# Exploring a nanobody's interface with a Pseudomonas protein

Target, a Pseudomonas Immunity protein 40 domain-containing protein: MTLADLQRLSVSQSELVLPYPHAITALQLLEATGAILMGWEGWLLYPDGRLGHSDMHQGTTDTSALSSSEAYSWAKASMTLSQNEHELQNETTDIKLLFCIVVNA

Starting nanobody (VHH): QVQLQESGGGLVQPGGSLRLSCAASGFTFSSYLMNWVRQAPGEGREWVSSIWSSGGSTYYADSVKGRFTIARDNVKNTLYLLMDSLKSDDTAVYYCARAELRGPGRFTGKFSWGQGTQVTVSS

Predicted structure:
């Protein structure tokens, strides 16, 4: 699976906004390109098709404290934790958590 | 001011165990995702484990899965790392780190770090 394939799956034409586990694949591919990870933001996809921004789920990369490899490792961890928490809180709903991944190209 | 004070490091033989603690003050501990990060001599920092603010979810680097356990006590404002089956490759300074998921603007959050505690695994 390529970054172009993932962009086609994204709910945004300008950013990578993907469900887990595609978001994790995107992190792996982006790291391989040398892209500088700025962070990620959670979006919510409701059953009626509306998109919202998550107030709880996001991860800021502290580029003053983290190397590139550490930034990607932490993003994988924080996204996975956010996905697990979302699933626990939404066992009976069809609200999906999507991950908007932001890099500095 | 945010303060993070690690303790519990020391010298241990391979196969041994240690329990690290991190006392947190100066912020609402229960609102933050917390992390352990380590730095071996001559190496960059390596993320080890993270725990969600509630303590309900944990995640581990592949290098420590099955051997290390992260936990938190939101009443005592303390983060823990229980390390079992220690190996020489685990020798490092271990840092407690608070992840700020939000800042006042997009991606302006910063990590806060403790001073670290030395773990040495040596025969």
């Amino acid at each position: 699976m390529t970054l172009a394939d993932l962009q086609r799956l994204s709910v945004s034409q300008s950013e990578l906004v993907l469900p887990y586990p595609h978001a994790i694949t995107a992190l792996q591919l982006l790291e391989a390109t040398g892209a500088i990870l700025m962070g990620w933001e959670g979006w919510l996809l409701y059953p009626d098709g509306r998109l919202g921004h998550s107030d709880m789920h996001q991860g800021t990369t502290d580029t003053s404290a983290l190397s590139s490899s550490e930034a990607y490792s932490w993003a994988k961890a924080s996204m996975t934790l956010s996905q697990n928490e979302h699933e626990l809180q939404n066992e009976t709903t069809d609200i999906k958590l999507l991950f908007c991944i932001v890099v500095n190209a | 001011q945010v303060q993070l004070q690690e303790s519990g490091g020391g010298l241990v033989q391979p196969g041994g165990s240690l329990r690290l603690s991190c006392a947190a003050s100066g912020f609402t501990f229960s609102s933050y995702l917390m992390n352990w990060v380590r730095q071996a001599p001559g190496e960059g920092r390596e993320w080890v484990s993270s725990i969600w603010s509630s303590g309900g979810s944990t995640y581990y680097a592949d290098s420590v899965k099955g051997r290390f356990t992260i936990a938190r006590d939101n009443v005592k404002n303390t983060l823990y790392l229980l390390m079992d089956s220690l190996k020489s490759d685990d020798t490092a300074v271990y840092y407690c780190a608070r992840a700020e998921l939000r800042g006042p603007g997009r991606f302006t959050g910063k990590f806060s770090w403790g001073q670290g505690t030395q773990v040495t695994v040596s025969s």

The target site combines a helical face carrying W74, A77, L81 and E85 with strand residues W40 and H57 to T60, plus neighbouring loops. Numbering is sequential along each chain, not by an antibody scheme.

Every structure, gain and loss described here is a computational estimate, not a measurement. Each design makes replacements in the baseline, the best binder so far, and they carry forward only if it improves.

## F29V + L33V

In CDR1, L33 rests against target S78 and L81, while F29 makes no lasting contact. Suppose both become valine. What happens to binding?

Prediction: It likely weakens greatly. No reliable pose emerges. Smaller side chains may undermine the loop's support or its packing on the helix.

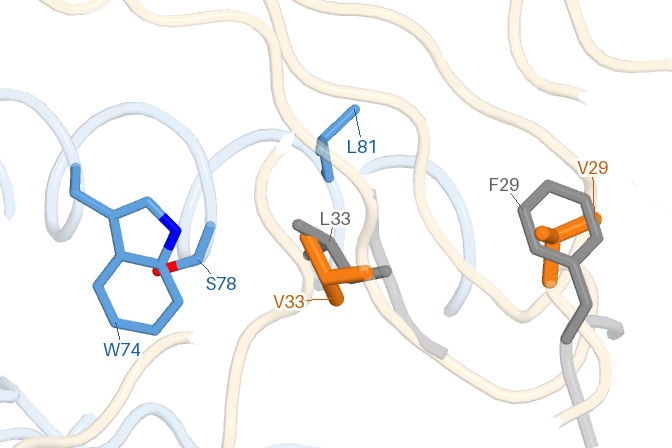
F29V + L33V overlaid on the baseline pose near target W74, S78 and L81, with old side chains gray, new ones orange and target residues blue. In every panel, a dashed line is a polar contact in that particular model; the description keeps to bonds found in a majority of the models.

## L33V + G105Y

L33 touches target S78 and L81; G105 in CDR3 has no steady partner. With L33V + G105Y, what happens to binding?

Prediction: Modelled binding increases greatly, and this becomes the baseline. The pose shifts, and V33 only grazes target L81. Y105 lies against target M56, H57 and E85 and forms a backbone hydrogen bond with Q58. Binder W47 gains a hydrogen bond to target S73, while binder W52 leaves target H57 and S82. The tyrosine plausibly bridges strand and helix, though neither replacement is tested alone.

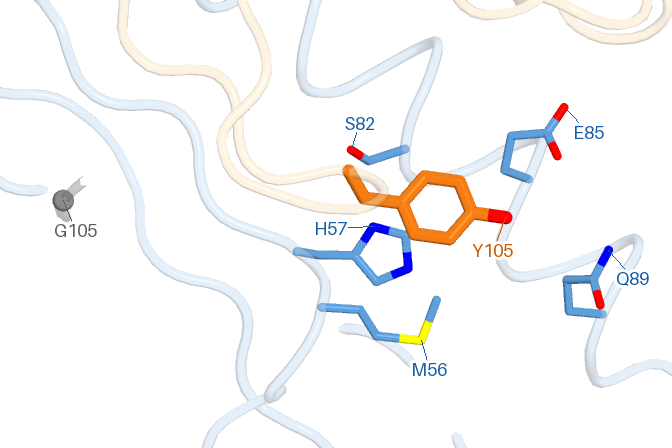
G105Y near target M56, H57 and E85, with the old binder overlaid on the new pose.

## V33A + S57D

V33 grazes target L81, and S57 in CDR2 touches target E85. True or false: V33A + S57D is expected to outperform the baseline.

Prediction: False, it falls far short, without a dependable pose. Aspartate may be repelled by target E85.

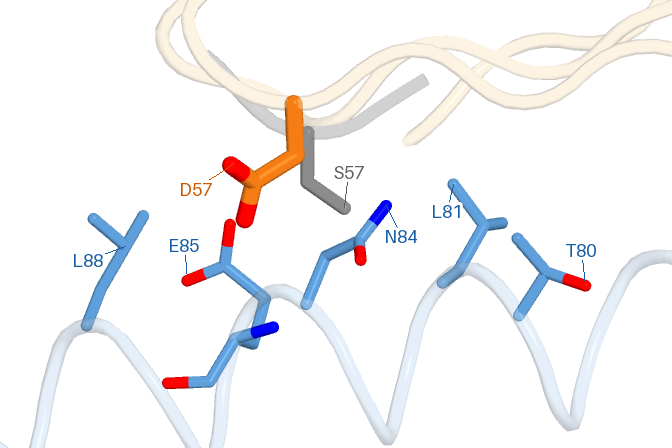
S57D overlaid near target L81, N84 and E85.

## A99G + F111Y

In CDR3, A99 and F111 both lean on target W74. True or false: A99G + F111Y boosts predicted affinity.

Prediction: False; expected affinity drops sharply, and the binder's placement is uncertain. Removing a methyl group and adding a hydroxyl may spoil nonpolar packing around the tryptophan.

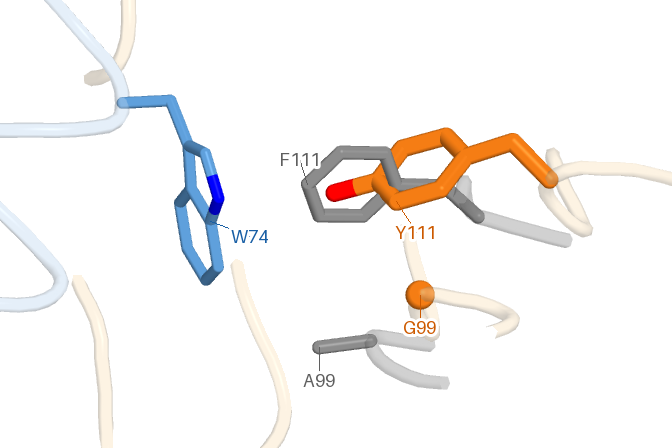
A99G + F111Y overlaid beside target W74.

## G56D + R102S

Neither G56 in CDR2 nor R102 in CDR3 steadily contacts the target. Suppose G56D + R102S is introduced. What happens to binding?

Prediction: It likely improves, and both replacements join the baseline. D56 brushes target L88, while S102 has no regular partner. Binder F111 gains target L66, and binder R45 loses a hydrogen bond to target A65. These small changes do not clearly explain the gain.

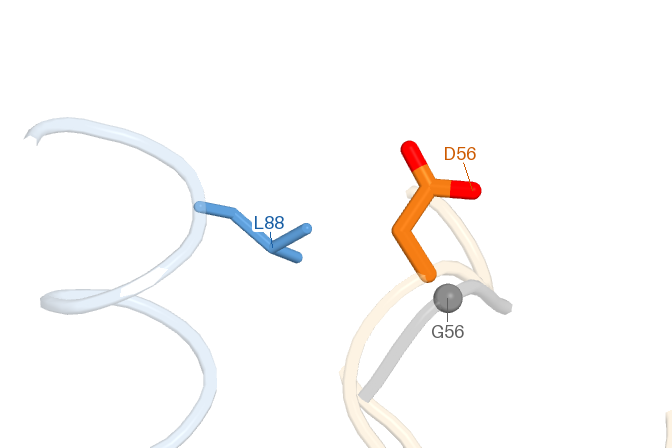
G56D beside target L88.

## Y59S + F111Y

Y59 in CDR2 spans target K76, A77, T80 and L81; F111 covers target L66 and W74. What does Y59S + F111Y do to binding?

Prediction: Computed binding decreases steeply, with no convincing pose. Serine is probably too small to cover the helix, and F111Y may also contribute.

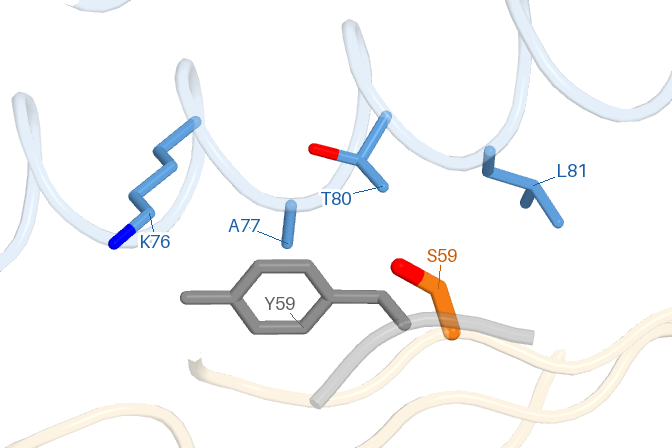
Y59S beside target K76, A77, T80 and L81.

## D56W + R106S

D56 brushes target L88. R106 in CDR3 hydrogen-bonds to target Q58 and the D55 backbone. True or false: D56W + R106S is expected to beat the baseline.

Prediction: False, it does far worse and finds no settled pose. Serine probably cannot reach arginine's partners, though the bulky tryptophan may matter too.

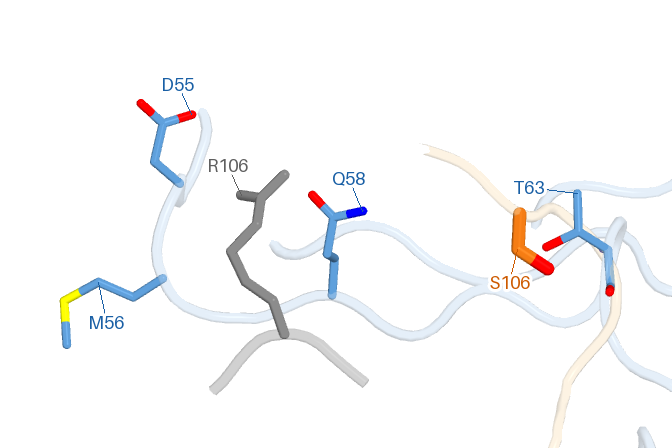
R106S overlaid near target D55 and Q58.

## S50L + D56W

S50 in CDR2 touches target L81, and D56 skims target L88. True or false: S50L + D56W raises predicted affinity.

Prediction: False; modelled affinity falls heavily. L50 meets target A77 and L81, while W56 finds no lasting partner. Binder W47, Y59 and A99 lose target L66, L81 and W74, respectively. Leucine may gain its own contacts by crowding out its neighbours'.

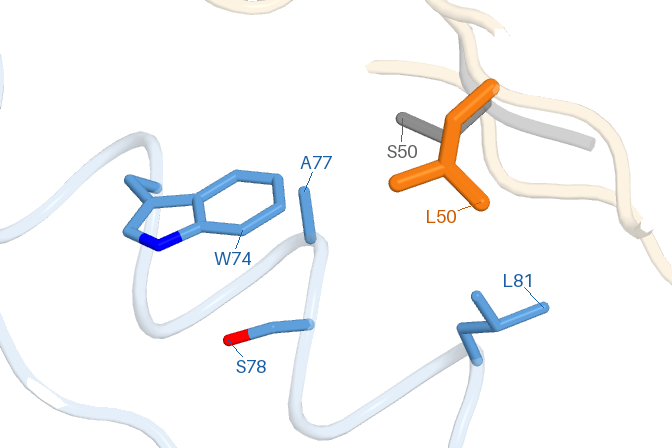
S50L near target W74, A77, S78 and L81.

## T58Y + F107M

T58 in CDR2 makes a backbone hydrogen bond to target N84. F107 in CDR3 nestles among target W40, W74 and S78, pairing backbones with Q58 and T60. Suppose T58Y + F107M is introduced. How does binding respond?

Prediction: It probably weakens severely, leaving the pose unresolved. Flexible methionine may be a poor substitute for a flat ring against two tryptophans.

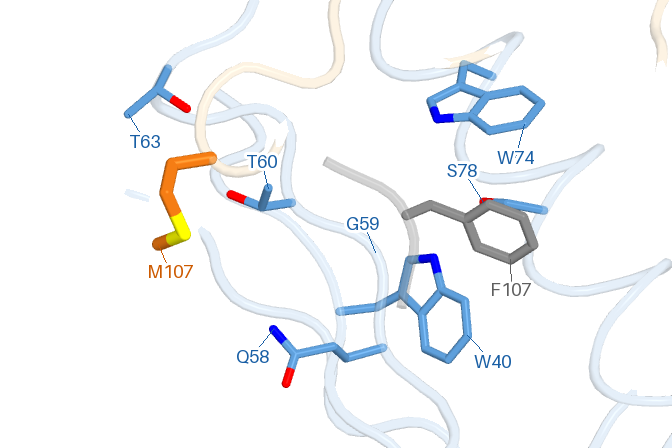
F107M overlaid near target W40, W74 and S78.

## D56I + F111L

D56 lightly touches target L88, and F111 rests on target L66 and W74. With D56I + F111L, what happens to binding?

Prediction: Expected binding decreases greatly, with no reliable placement. Leucine stays hydrophobic, so position 111 may need the ring's size or shape, although D56I clouds that reading.

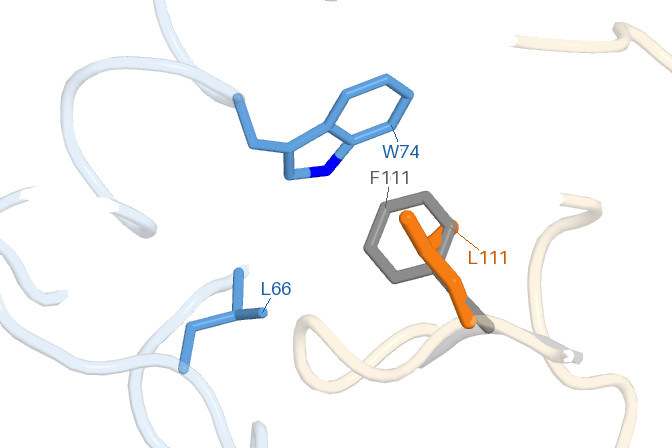
F111L overlaid beside target L66 and W74.

## S57Y + R106L

S57 hydrogen-bonds to the target L81 backbone; R106 bonds to target D55 and Q58. True or false: S57Y + R106L is expected to outperform the baseline.

Prediction: False, it trails badly and lacks a clear pose. Leucine's side chain cannot hydrogen-bond, and tyrosine may not fit serine's space.

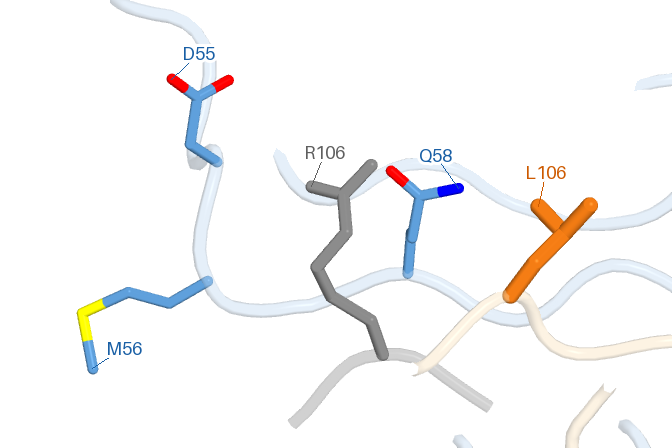
R106L overlaid near target D55, M56 and Q58.

## W52K + D56W

W52 in CDR2 lies across target L81 and E85, with D56 just reaching target L88. True or false: W52K + D56W boosts predicted affinity.

Prediction: False; computed affinity goes far down, and no trustworthy pose appears. Lysine could pair with target E85, but probably cannot replace the broad ring over L81.

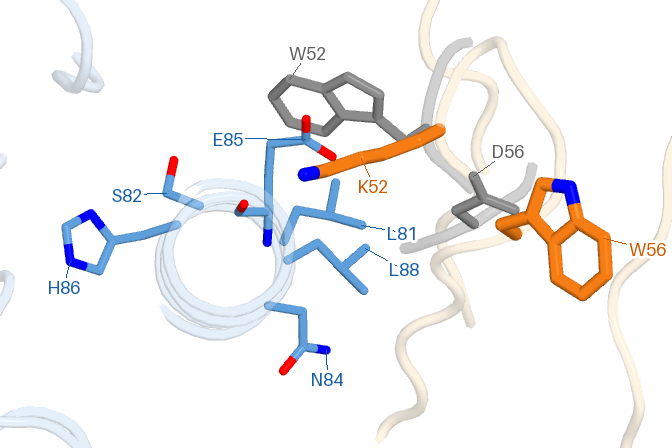
W52K + D56W overlaid near target L81, E85 and L88.

## F107H + F111I

F107 and F111 both contact target W74. Suppose F107H + F111I is introduced. What happens to binding?

Prediction: It likely becomes much weaker, with an uncertain pose. A more polar ring and a smaller branched side chain may both suit this hydrophobic patch poorly.

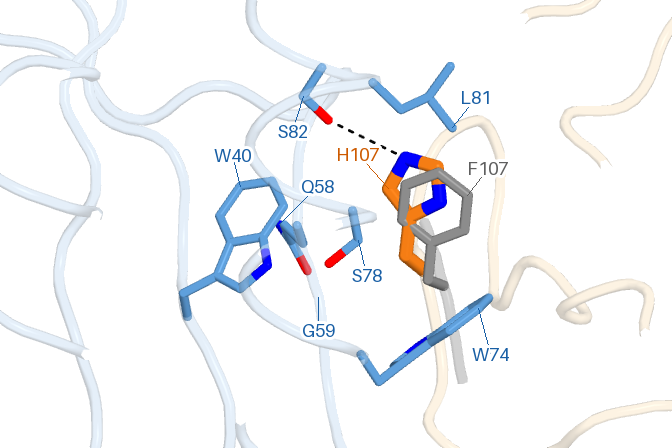
F107H near target W40, W74 and S78.

## T58V + Y105I

T58 bonds to target N84, while Y105 covers target M56, H57 and E85. What does T58V + Y105I do to binding?

Prediction: Modelled binding decreases sharply, without a credible pose. Isoleucine may lack tyrosine's reach across strand and helix, though T58V could share responsibility.

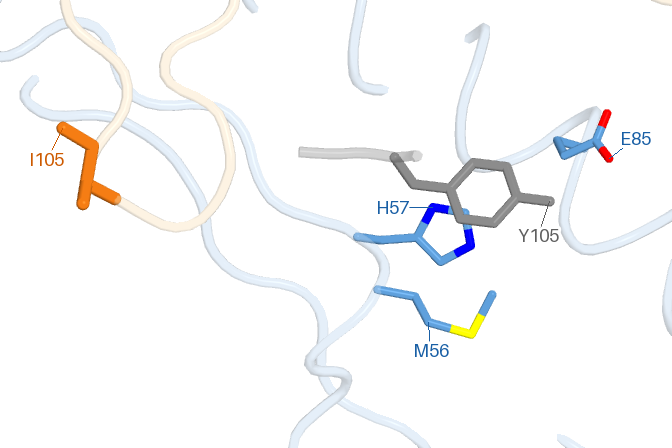
Y105I overlaid near target M56, H57 and E85.

## S57T + F111L

S57 sits against target L81 and E85, and F111 against target L66 and W74. True or false: S57T + F111L is expected to beat the baseline.

Prediction: False, it fares far worse, and no firm pose emerges. Even these conservative replacements may disturb a close fit, through an added methyl group or a lost ring.

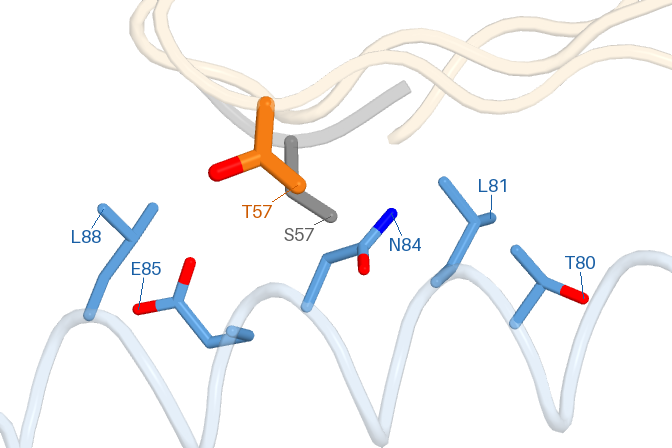
S57T overlaid near target L81 and E85.

## R106Y + F111Y

R106 bonds to target D55 and Q58; F111 touches target L66 and W74. True or false: tyrosine at both positions raises predicted affinity.

Prediction: False; expected affinity falls steeply, leaving placement doubtful. Tyrosine may match neither arginine's hydrogen-bond geometry nor phenylalanine's nonpolar fit.

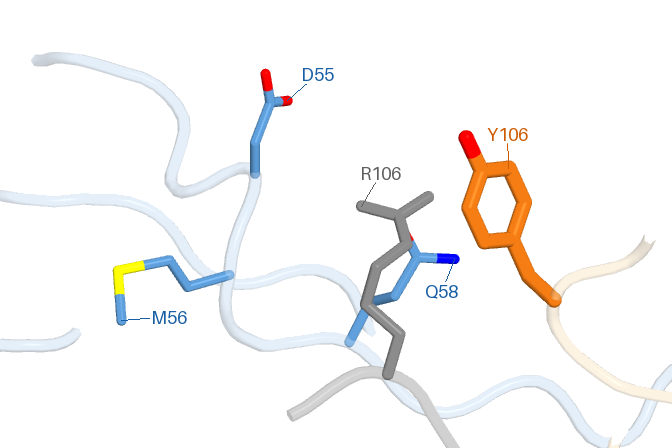
R106Y overlaid near target D55, M56 and Q58.

## S57T + G109D

S57 bonds to target L81, and G109 in CDR3 pairs backbones with target T60. Suppose S57T + G109D is introduced. How does binding respond?

Prediction: It probably weakens greatly, with no dependable pose. The loop may need glycine's backbone freedom, or threonine may crowd the helix.

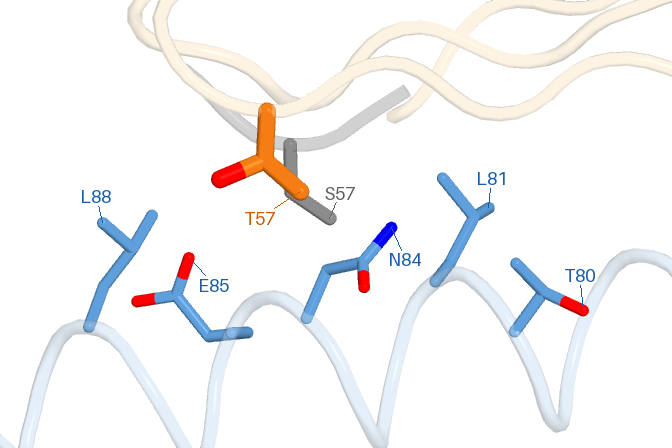
S57T overlaid near target L81, N84 and E85.

## R106F + F107R

R106 bonds to target D55 and Q58, while F107 meets target W40, W74 and S78. With their side chains exchanged, what happens to binding?

Prediction: Computed binding decreases greatly, and the pose is unresolved. The exchange probably removes hydrogen bonds while putting a charge in a hydrophobic patch.

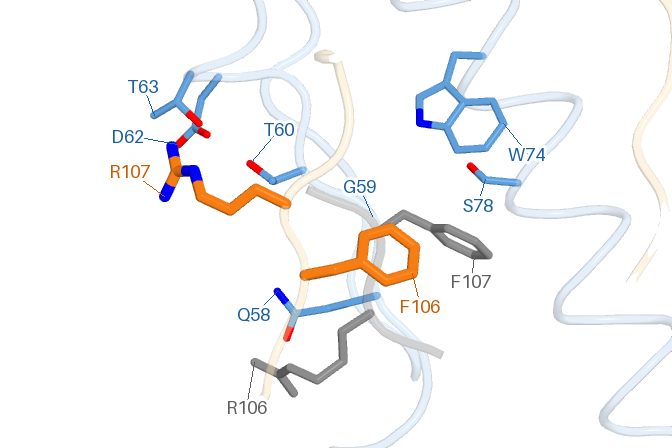
R106F + F107R overlaid near target Q58, T60 and W74.

## The best design

The best design carries L33V + G56D + R102S + G105Y and is predicted to bind far better than the start, with a confidently modelled interface.

Final sequence: QVQLQESGGGLVQPGGSLRLSCAASGFTFSSYVMNWVRQAPGEGREWVSSIWSSGDSTYYADSVKGRFTIARDNVKNTLYLLMDSLKSDDTAVYYCARAELSGPYRFTGKFSWGQGTQVTVSS

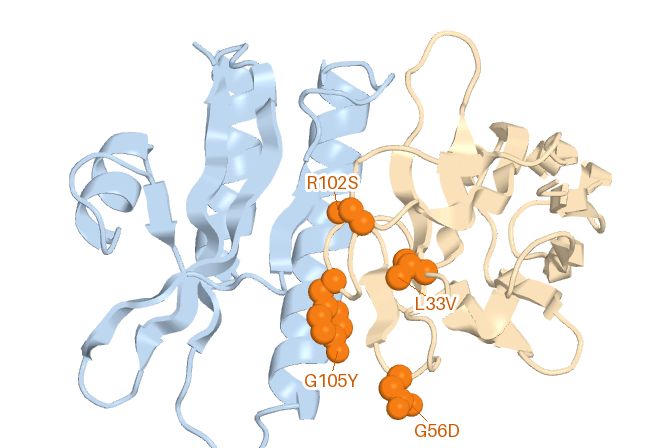
The final complex, with the target pale blue, the binder pale orange and the replaced side chains as orange spheres.

## What this target wants

Along the target strand, the predictions favor a CDR3 whose Y105, F107 and G109 pair backbones with target Q58 and T60. They favor tyrosine at binder position 105, hydrogen-bonding arginine at 106, and phenylalanines at 107 and 111, which join binder A99 around target W74.

On the helical face, they favor broad aromatics at binder W47, W52 and Y59, with small serines at 50 and 57. Binder T58 bonds to target N84, and framework R45 and D62 form salt bridges with target E70 and K76.

They disfavor designs that shrink these contacting rings, make 107 or 111 more polar, enlarge 50, 57 or 109, or remove R106. Because replacements come in pairs, each single-position preference remains an inference.